Nanobody recognition of a helical surface on a nucleotidyltransferase domain

A protein surface that mixes exposed hydrocarbon with charged groups poses a double problem: a binder must cover the nonpolar patch while leaving nearby polar groups either hydrated or paired. The target here, a polymerase beta nucleotidyltransferase domain-containing protein from Campylobacterales, presented such a surface on two helices and their adjoining loops. All structures and binding outcomes described here were computational predictions, and none was measured experimentally.

Target sequence: MKNKIKSFLSSQDEVQFAYLFGSYAKGDHTNKSDVDIAVYLRDTSLDSRLEVHHALEVLLKKKVDLVVLNDVKNMYLLEAILRDGILLKDADERAFFEVEKNHAIIDFKNFKRYIDAA

Starting nanobody: QVQLVESGGGLVQPRGSLRLSCAASGFTVLRFLMSWYRQAPGKEREMVSTIFPNVDLTNYSDSVKGRFTISRDNAKNTVYLHMNSLKPEDTAVYYCNAFRGRLNPWGQGTQVTVSS

Here is the predicted structure of the unmutated complex.
């Protein structure tokens, strides 16, 4: 599965970088599990999202839960992707993205601890 | 205006062969995810084969793998389905589909009947 996705994504200029995450990345999936894929897109339009999502579902013959990293606001989800995710495609922008988001996750957790302690 | 026109269907004996054509207008087939689907009477429409945009990557349902081949002719803006070793269970209306972004046009279909 991973090599199939990597090969496909290498031909897709719209996807800058991507991760496999969730049960398929951890190896505890079932045949009924959705395939969790996170992508960072050059263009986040509805057309681009639909195109990438459909192509992956056709490629894998499975339901794909697509996360568009460009606008993820859920810090716990983002942390899980960065912690457990398997890199499917890389780009220069990825390192910047990870540094920035790791700082945001740390700040979010520190703020939440402060609020919860009050 | 985008349009897909299928042709090449017909009546064929078991173990025979047919070539279906899907001629596209209003867009370039190379840029779209191009698929063949089929629908037998009383059954849901199912994917048969797909050729991916910009690359020669193809995908097949298990029921047709090894017997059917999808191909793309960019000069003619046409996608083909070469069907070999046909079986009665291949009897269906075959539809061409293109997909890119919000564009999801379908053809009207072409009937393939494999005598039993």
């Amino acid at each position: 599965m991973k090599n199939k996705i990597k090969s496909f994504l290498s031909s897709q200029d719209e996807v800058q970088f991507a991760y496999l995450f969730g049960s398929y990345a951890k190896g505890d999936h079932t045949n009924k599990s959705d395939v969790d894929i996170a992508v960072y897109l050059r263009d986040t339009s509805l057309d681009s999202r639909l195109e990438v999502h459909h192509a992956l579902e056709v490629l894998l013959k499975k339901k794909v839960d697509l996360v568009v990293l460009n606008d993820v606001k859920n810090m716990y989800l983002l942390e899980a992707i960065l912690r457990d995710g398997i890199l499917l495609k890389d780009a220069d922008e990825r390192a910047f993205f990870e540094v920035e988001k790791n700082h945001a996750i740390i700040d979010f957790k520190n703020f939440k601890r402060y609020i919860d302690a009050a | 205006q985008v349009q897909l026109v299928e042709s090449g269907g017909g009546l064929v004996q078991p173990r025979g062969s047919l070539r279906l054509s899907c001629a596209a207008s209003g867009f370039t087939v190379l840029r779209f995810l191009m698929s063949w689907y089929r629908q037998a009477p009383g059954k849901e429409r199912e994917m048969v084969s797909t050729i991916f945009p910009n690359v020669d990557l193809t995908n097949y349902s298990d029921s047709v793998k090894g017997r059917f081949t999808i191909s793309r002719d960019n000069a003619k803006n046409t996608v083909y389905l070469h069907m070999n070793s046909l079986k009665p269970e291949d009897t269906a209306v075959y539809y061409c589909n293109a997909f890119r972004g919000r564009l999801n046009p379908w053809g009207q279909g072409t009937q393939v009947t494999v005598s039993s």

Residues are numbered sequentially along each chain, without an antibody numbering scheme. In the starting model, the binder's CDR2 residues Thr50, Phe52 and Leu57 covered a patch formed by target Phe8, Ala55, Val58 and Leu59. Binder Leu33 and Phe99 met target His54, while binder Arg102 and Asp62 formed salt bridges with target Asp47 and Lys61, respectively. Each variant was made from the best design so far, called the template, and compared with it.

L103P changed a CDR3 leucine that had no consistent contact with the target. The variant was a better predicted binder and became the template. Pro103 also stayed clear of the target, but binder Phe32 and Val55 now met target Glu51 and Ser11, respectively, and the backbone of binder Pro53 hydrogen-bonded to target Gln12. Binder Tyr60 and Asp62 lost their bonds to target Lys61. Proline may have acted indirectly, by restricting the shape of CDR3.

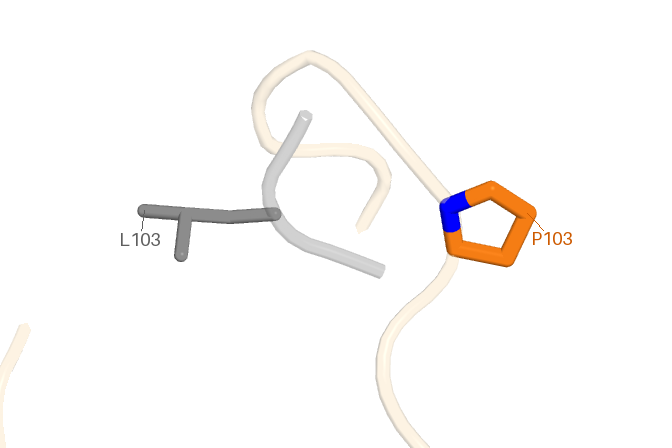
L103P, with the old binder laid onto the new pose, the old side chain gray and the new one orange; target residues, blue in other close-ups, are too distant to be drawn. Dashes in these pictures mark polar contacts in a single prediction; the text counts only contacts that most of the models share.

V55D put a carboxylate in place of a CDR2 valine that rested against target Ser11. The predicted loss was large. The binder could no longer be placed reliably, so the cause is uncertain, but both the added charge and the loss of valine's compact shape may have mattered.

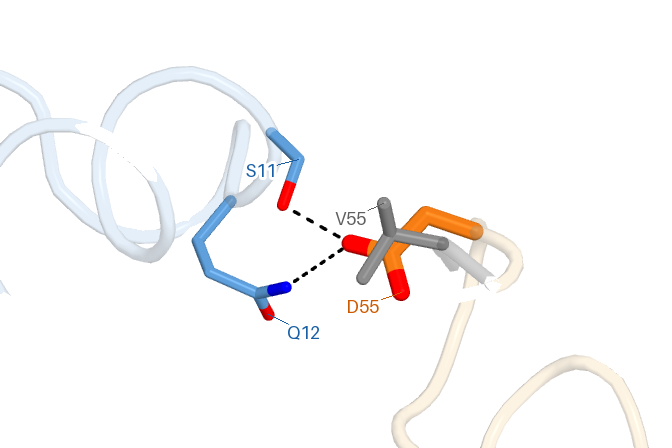
V55D beside target Ser11 and Gln12.

L33P replaced the CDR1 leucine lying across target His54, Ala55 and Val58. This variant was predicted to bind far worse, and no dependable arrangement of the complex emerged. Proline lacks both leucine's reach and a backbone NH, so it probably uncovered part of the helix and may have distorted the binder.

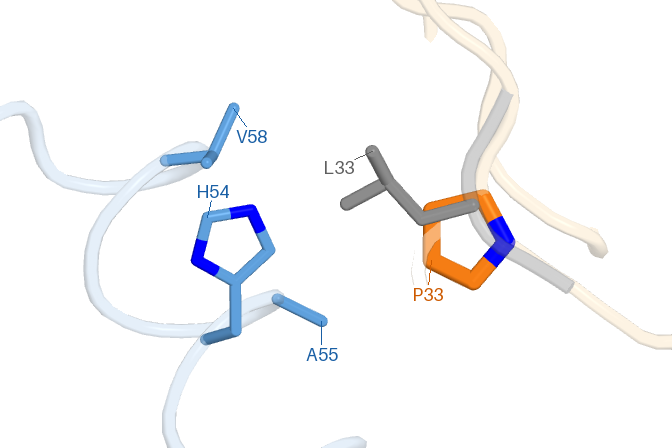
L33P laid onto the template's pose, with target His54, Ala55 and Val58.

V55N exchanged the valine next to target Ser11 for a neutral amide. It was a much poorer predicted binder. Yet Asn55 touched Ser11 and hydrogen-bonded to it, and binder Tyr60 recovered its backbone bond to target Lys61. These contacts did not explain the loss, although a hydrogen bond may be worth little when it merely replaces one to water.

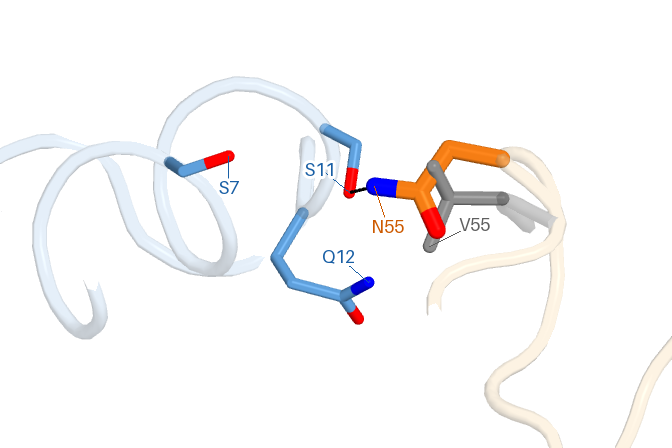
V55N with target Ser7, Ser11 and Gln12.

P53Y introduced an aromatic ring at the CDR2 proline whose backbone bonded to target Gln12. The substitution was predicted to destabilize the complex severely, and left its geometry uncertain. Proline may have held the loop in a suitable turn, or tyrosine may have been too large for the space.

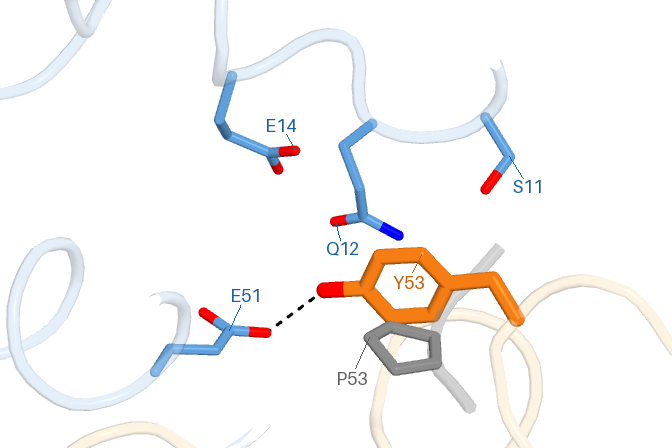
P53Y with target Ser11, Gln12, Glu14 and Glu51.

F32L removed the CDR1 ring that leaned on target Glu51. The result was a predicted loss. Leu32 only grazed the glutamate, which suggested that the broader phenyl ring covered that side chain more effectively.

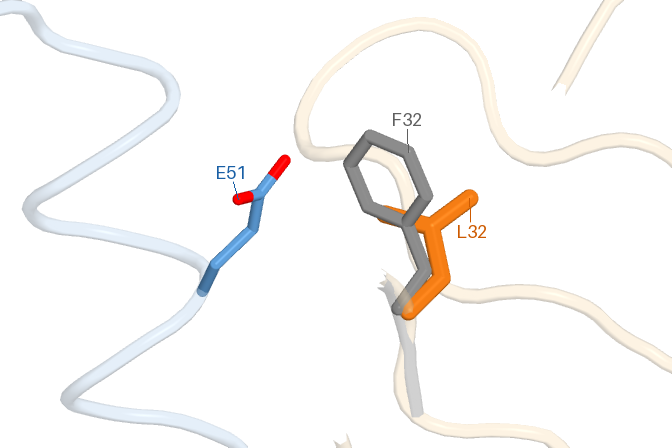
F32L next to target Glu51.

G101D added an acidic side chain to the CDR3 glycine whose backbone hydrogen-bonded to target Glu51. The variant was predicted to bind much worse and had no well-defined binding mode. Repulsion from target Asp47 and Glu51 was a plausible cause, as was crowding where there had been no side chain.

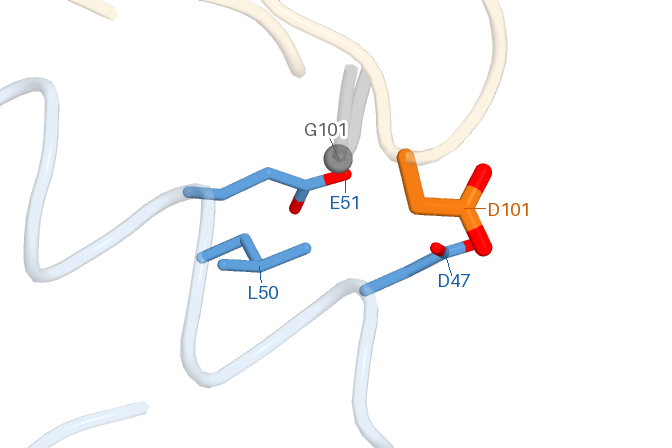
G101D laid onto the template's pose, with target Asp47, Leu50 and Glu51.

R100K exchanged one cation for another at a CDR3 position that only brushed target Asp47 and Glu51. A large predicted loss followed, with no reliable placement of the binder. Arginine's light contacts did not account for this, but positive charge alone was apparently insufficient.

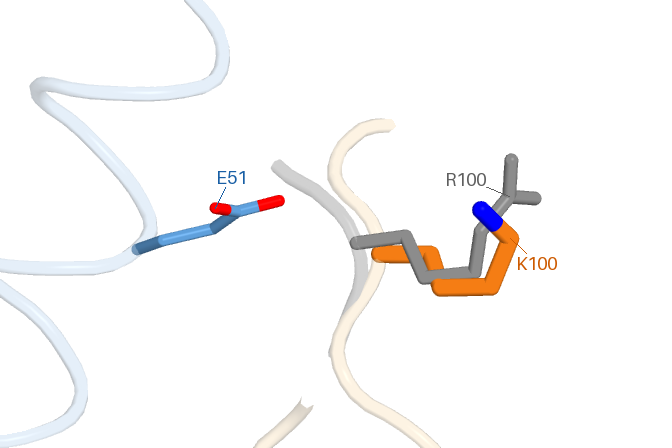
R100K near target Glu51.

F99R placed a cation where a CDR3 phenyl ring lay against target Leu50, Glu51 and His54. It was predicted to destabilize the complex greatly, and the model settled on no clear orientation. Any attraction to Glu51 seemingly failed to make up for the lost ring.

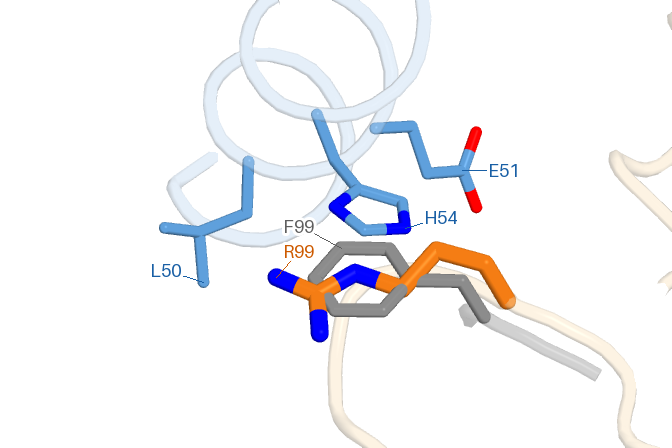
F99R with target Leu50, Glu51 and His54.

F99I replaced the same ring with a branched hydrocarbon. This variant was a far poorer predicted binder, again without a trustworthy bound structure. Together, the two substitutions suggested that the position needed a flat aromatic surface, for which hydrophobicity alone could not substitute.

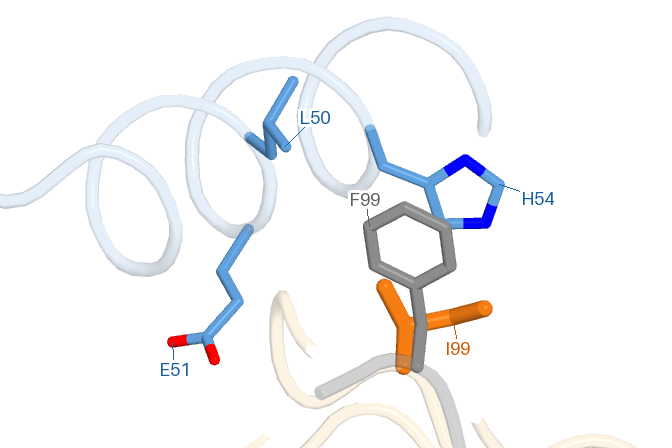
F99I laid onto the template's pose, with target Leu50, Glu51 and His54.

V55T turned one methyl group of the valine contacting target Ser11 into a hydroxyl. It gave a predicted gain, and the template now carried L103P/V55T. Thr55 touched target Ser11 and Gln12 only lightly, and binder Tyr60 regained its backbone bond to target Lys61. That bond had also returned with V55N, so it could not be the whole explanation. Threonine probably suited this polar edge because it added polarity while keeping valine's small, beta-branched shape.

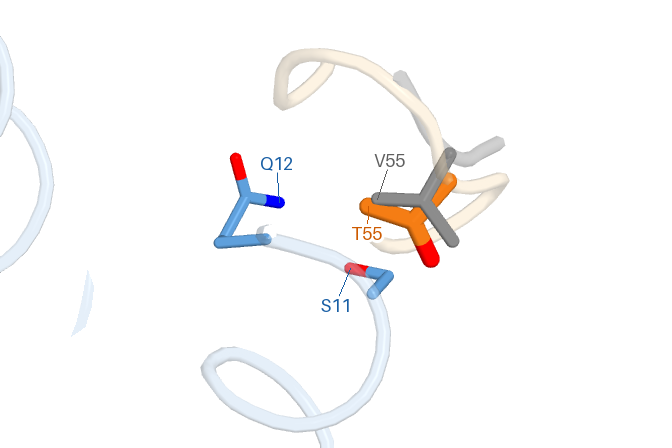
V55T beside target Ser11 and Gln12.

N59Y altered the CDR2 asparagine that hydrogen-bonded to the backbone of target Val58. The variant was predicted to bind far worse. Tyr59 lay against target Val58 and Lys61, but the asparagine's bond was gone, as was that between binder Tyr60 and Lys61. The ring's surface contact appeared to be poor compensation for these polar interactions.

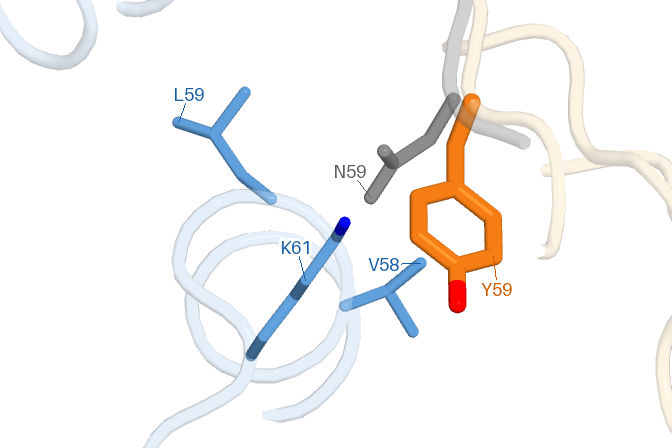
N59Y with target Val58, Leu59 and Lys61.

T55L put a longer, nonpolar side chain in place of the threonine that skimmed target Ser11 and Gln12. The predicted loss was large. Leu55 pressed against Ser11 and binder Leu57 reached target Leu59, but binder Phe32, Leu33 and Pro53 lost their respective interactions with target Glu51, His54 and Gln12. The extra bulk may have shifted the binder. Like aspartate and asparagine, leucine also lacks the beta branch shared by valine and threonine.

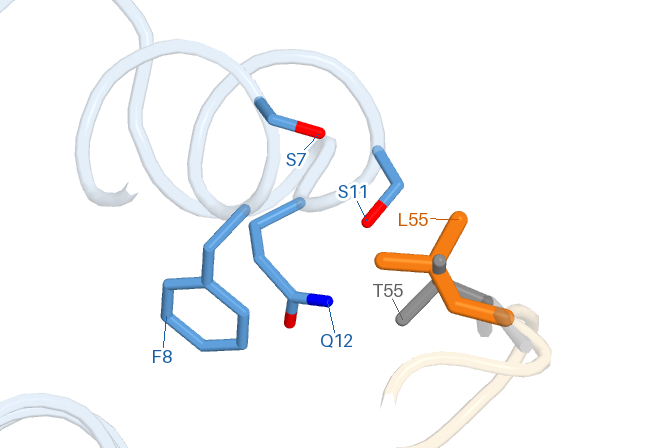
T55L with target Ser7, Phe8, Ser11 and Gln12.

N59E replaced the amide bonded to the backbone of target Val58 with a longer, acidic side chain. Predicted binding was about unchanged, and the template was kept. Glu59 formed salt bridges with target Lys4 and Lys61, binder Asp62 also paired with Lys61, and binder Thr55 settled against target Ser11. The new ion pairs may have only offset the lost hydrogen bond and the cost of partly dehydrating their charges.

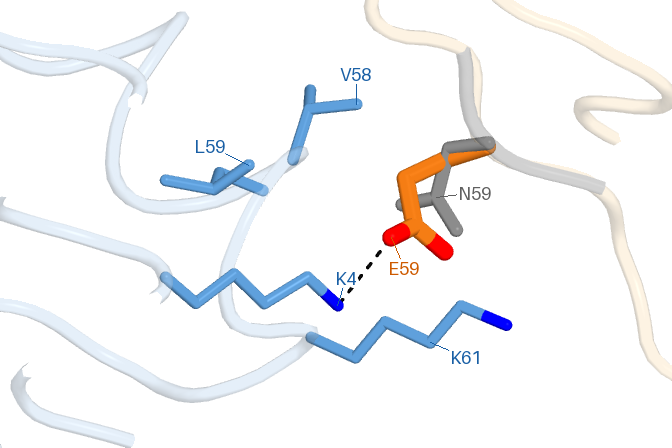
N59E with target Lys4, Val58, Leu59 and Lys61.

L57E brought a charge to the CDR2 position where leucine covered target Phe8. It was predicted to destabilize the complex strongly, and the binder's position became uncertain. A carboxylate was probably a poor partner for the nonpolar ring, even with target Lys4 in the vicinity.

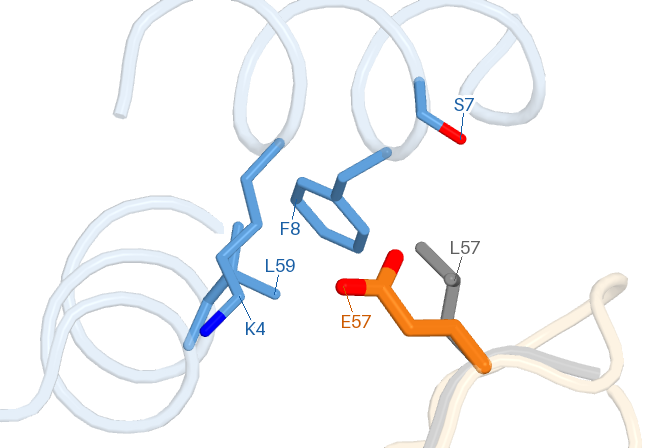
L57E laid onto the template's pose, with target Lys4, Ser7, Phe8 and Leu59.

N54D converted a CDR2 amide in marginal contact with target Ser11 and Gln12 into an acid of similar shape. The variant was a much poorer predicted binder, with no convincing docked arrangement. The sparse contacts offered no explanation, though the amide may have helped organize the loop.

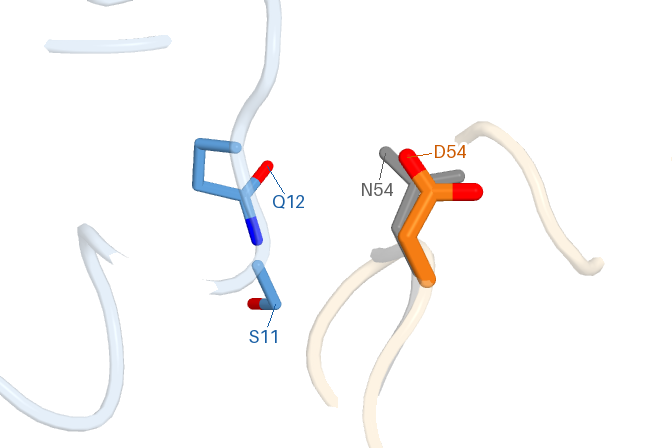
N54D laid onto the template's pose, with target Ser11 and Gln12.

N54L made the same lightly engaged position nonpolar. It produced a large predicted loss, although Leu54 still grazed target Ser11 and Gln12. Neither leucine nor aspartate can donate a side-chain hydrogen bond, so asparagine may have served as a donor within the binder.

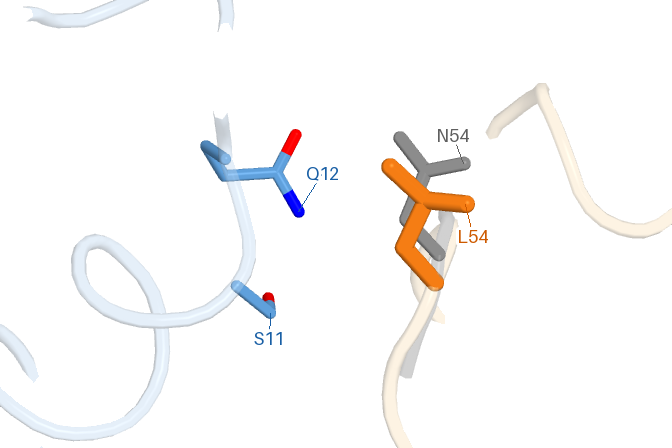
N54L beside target Ser11 and Gln12.

L57H substituted an imidazole for the leucine resting on target Phe8. The variant was predicted to bind much worse. His57 made no lasting target contact, and binder Tyr60 lost its backbone bond to target Lys61. As with glutamate, a polar group seemed unable to replace hydrocarbon over Phe8.

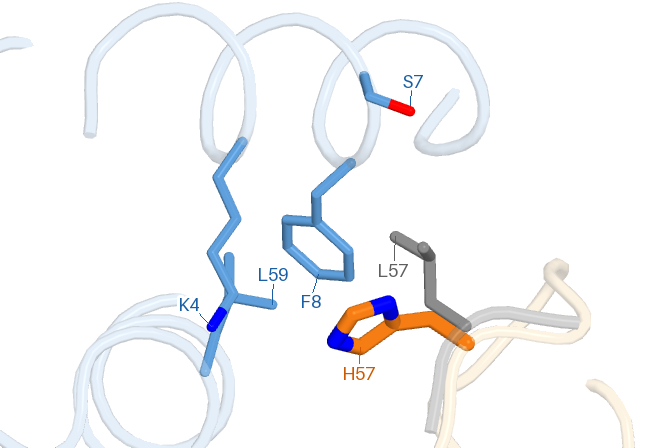
L57H with target Lys4, Ser7, Phe8 and Leu59.

The best design overall carried V55T/L103P. It was a far better predicted binder than the starting nanobody, although its interface was modelled with only moderate confidence.

Final nanobody: QVQLVESGGGLVQPRGSLRLSCAASGFTVLRFLMSWYRQAPGKEREMVSTIFPNTDLTNYSDSVKGRFTISRDNAKNTVYLHMNSLKPEDTAVYYCNAFRGRPNPWGQGTQVTVSS

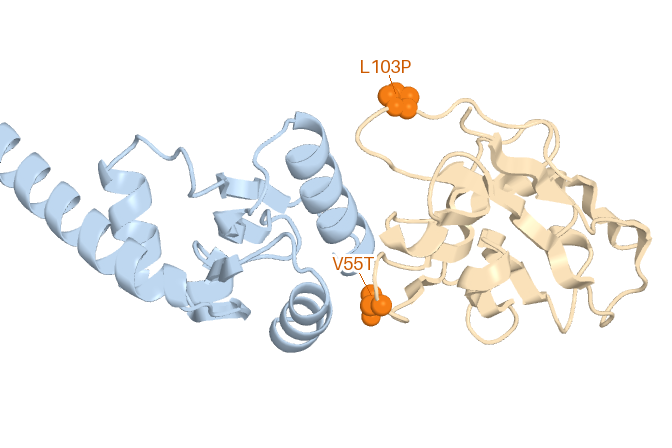
The whole final complex, with the target pale blue, the binder pale orange and the side chains introduced by V55T/L103P as orange spheres.

For this target, the predictions favored a nonpolar center, with binder Phe52 over the patch between target Phe8 and Leu59, Leu57 on Phe8, and Leu33 across target His54, Ala55 and Val58. They preferred aromatic rings at binder positions 32 and 99, beside target Glu51. Polar interactions surrounded this center: backbone hydrogen bonds from binder Pro53, Tyr60 and Gly101, and the salt bridge from Arg102 to target Asp47. The roles of Phe52, Tyr60 and Arg102 rested on modelled contacts alone, since none was varied.

At the binder's margins, the predictions favored a small beta-branched residue at 55, preferably threonine, asparagine or glutamate at 59, and proline at 103. They disfavored polar side chains at 57, an acid at 101, added bulk at 53 or 55, tyrosine at 59 and proline at 33. They also favored keeping Asn54 and Arg100, where even conservative substitutions brought large predicted losses despite little contact with the target.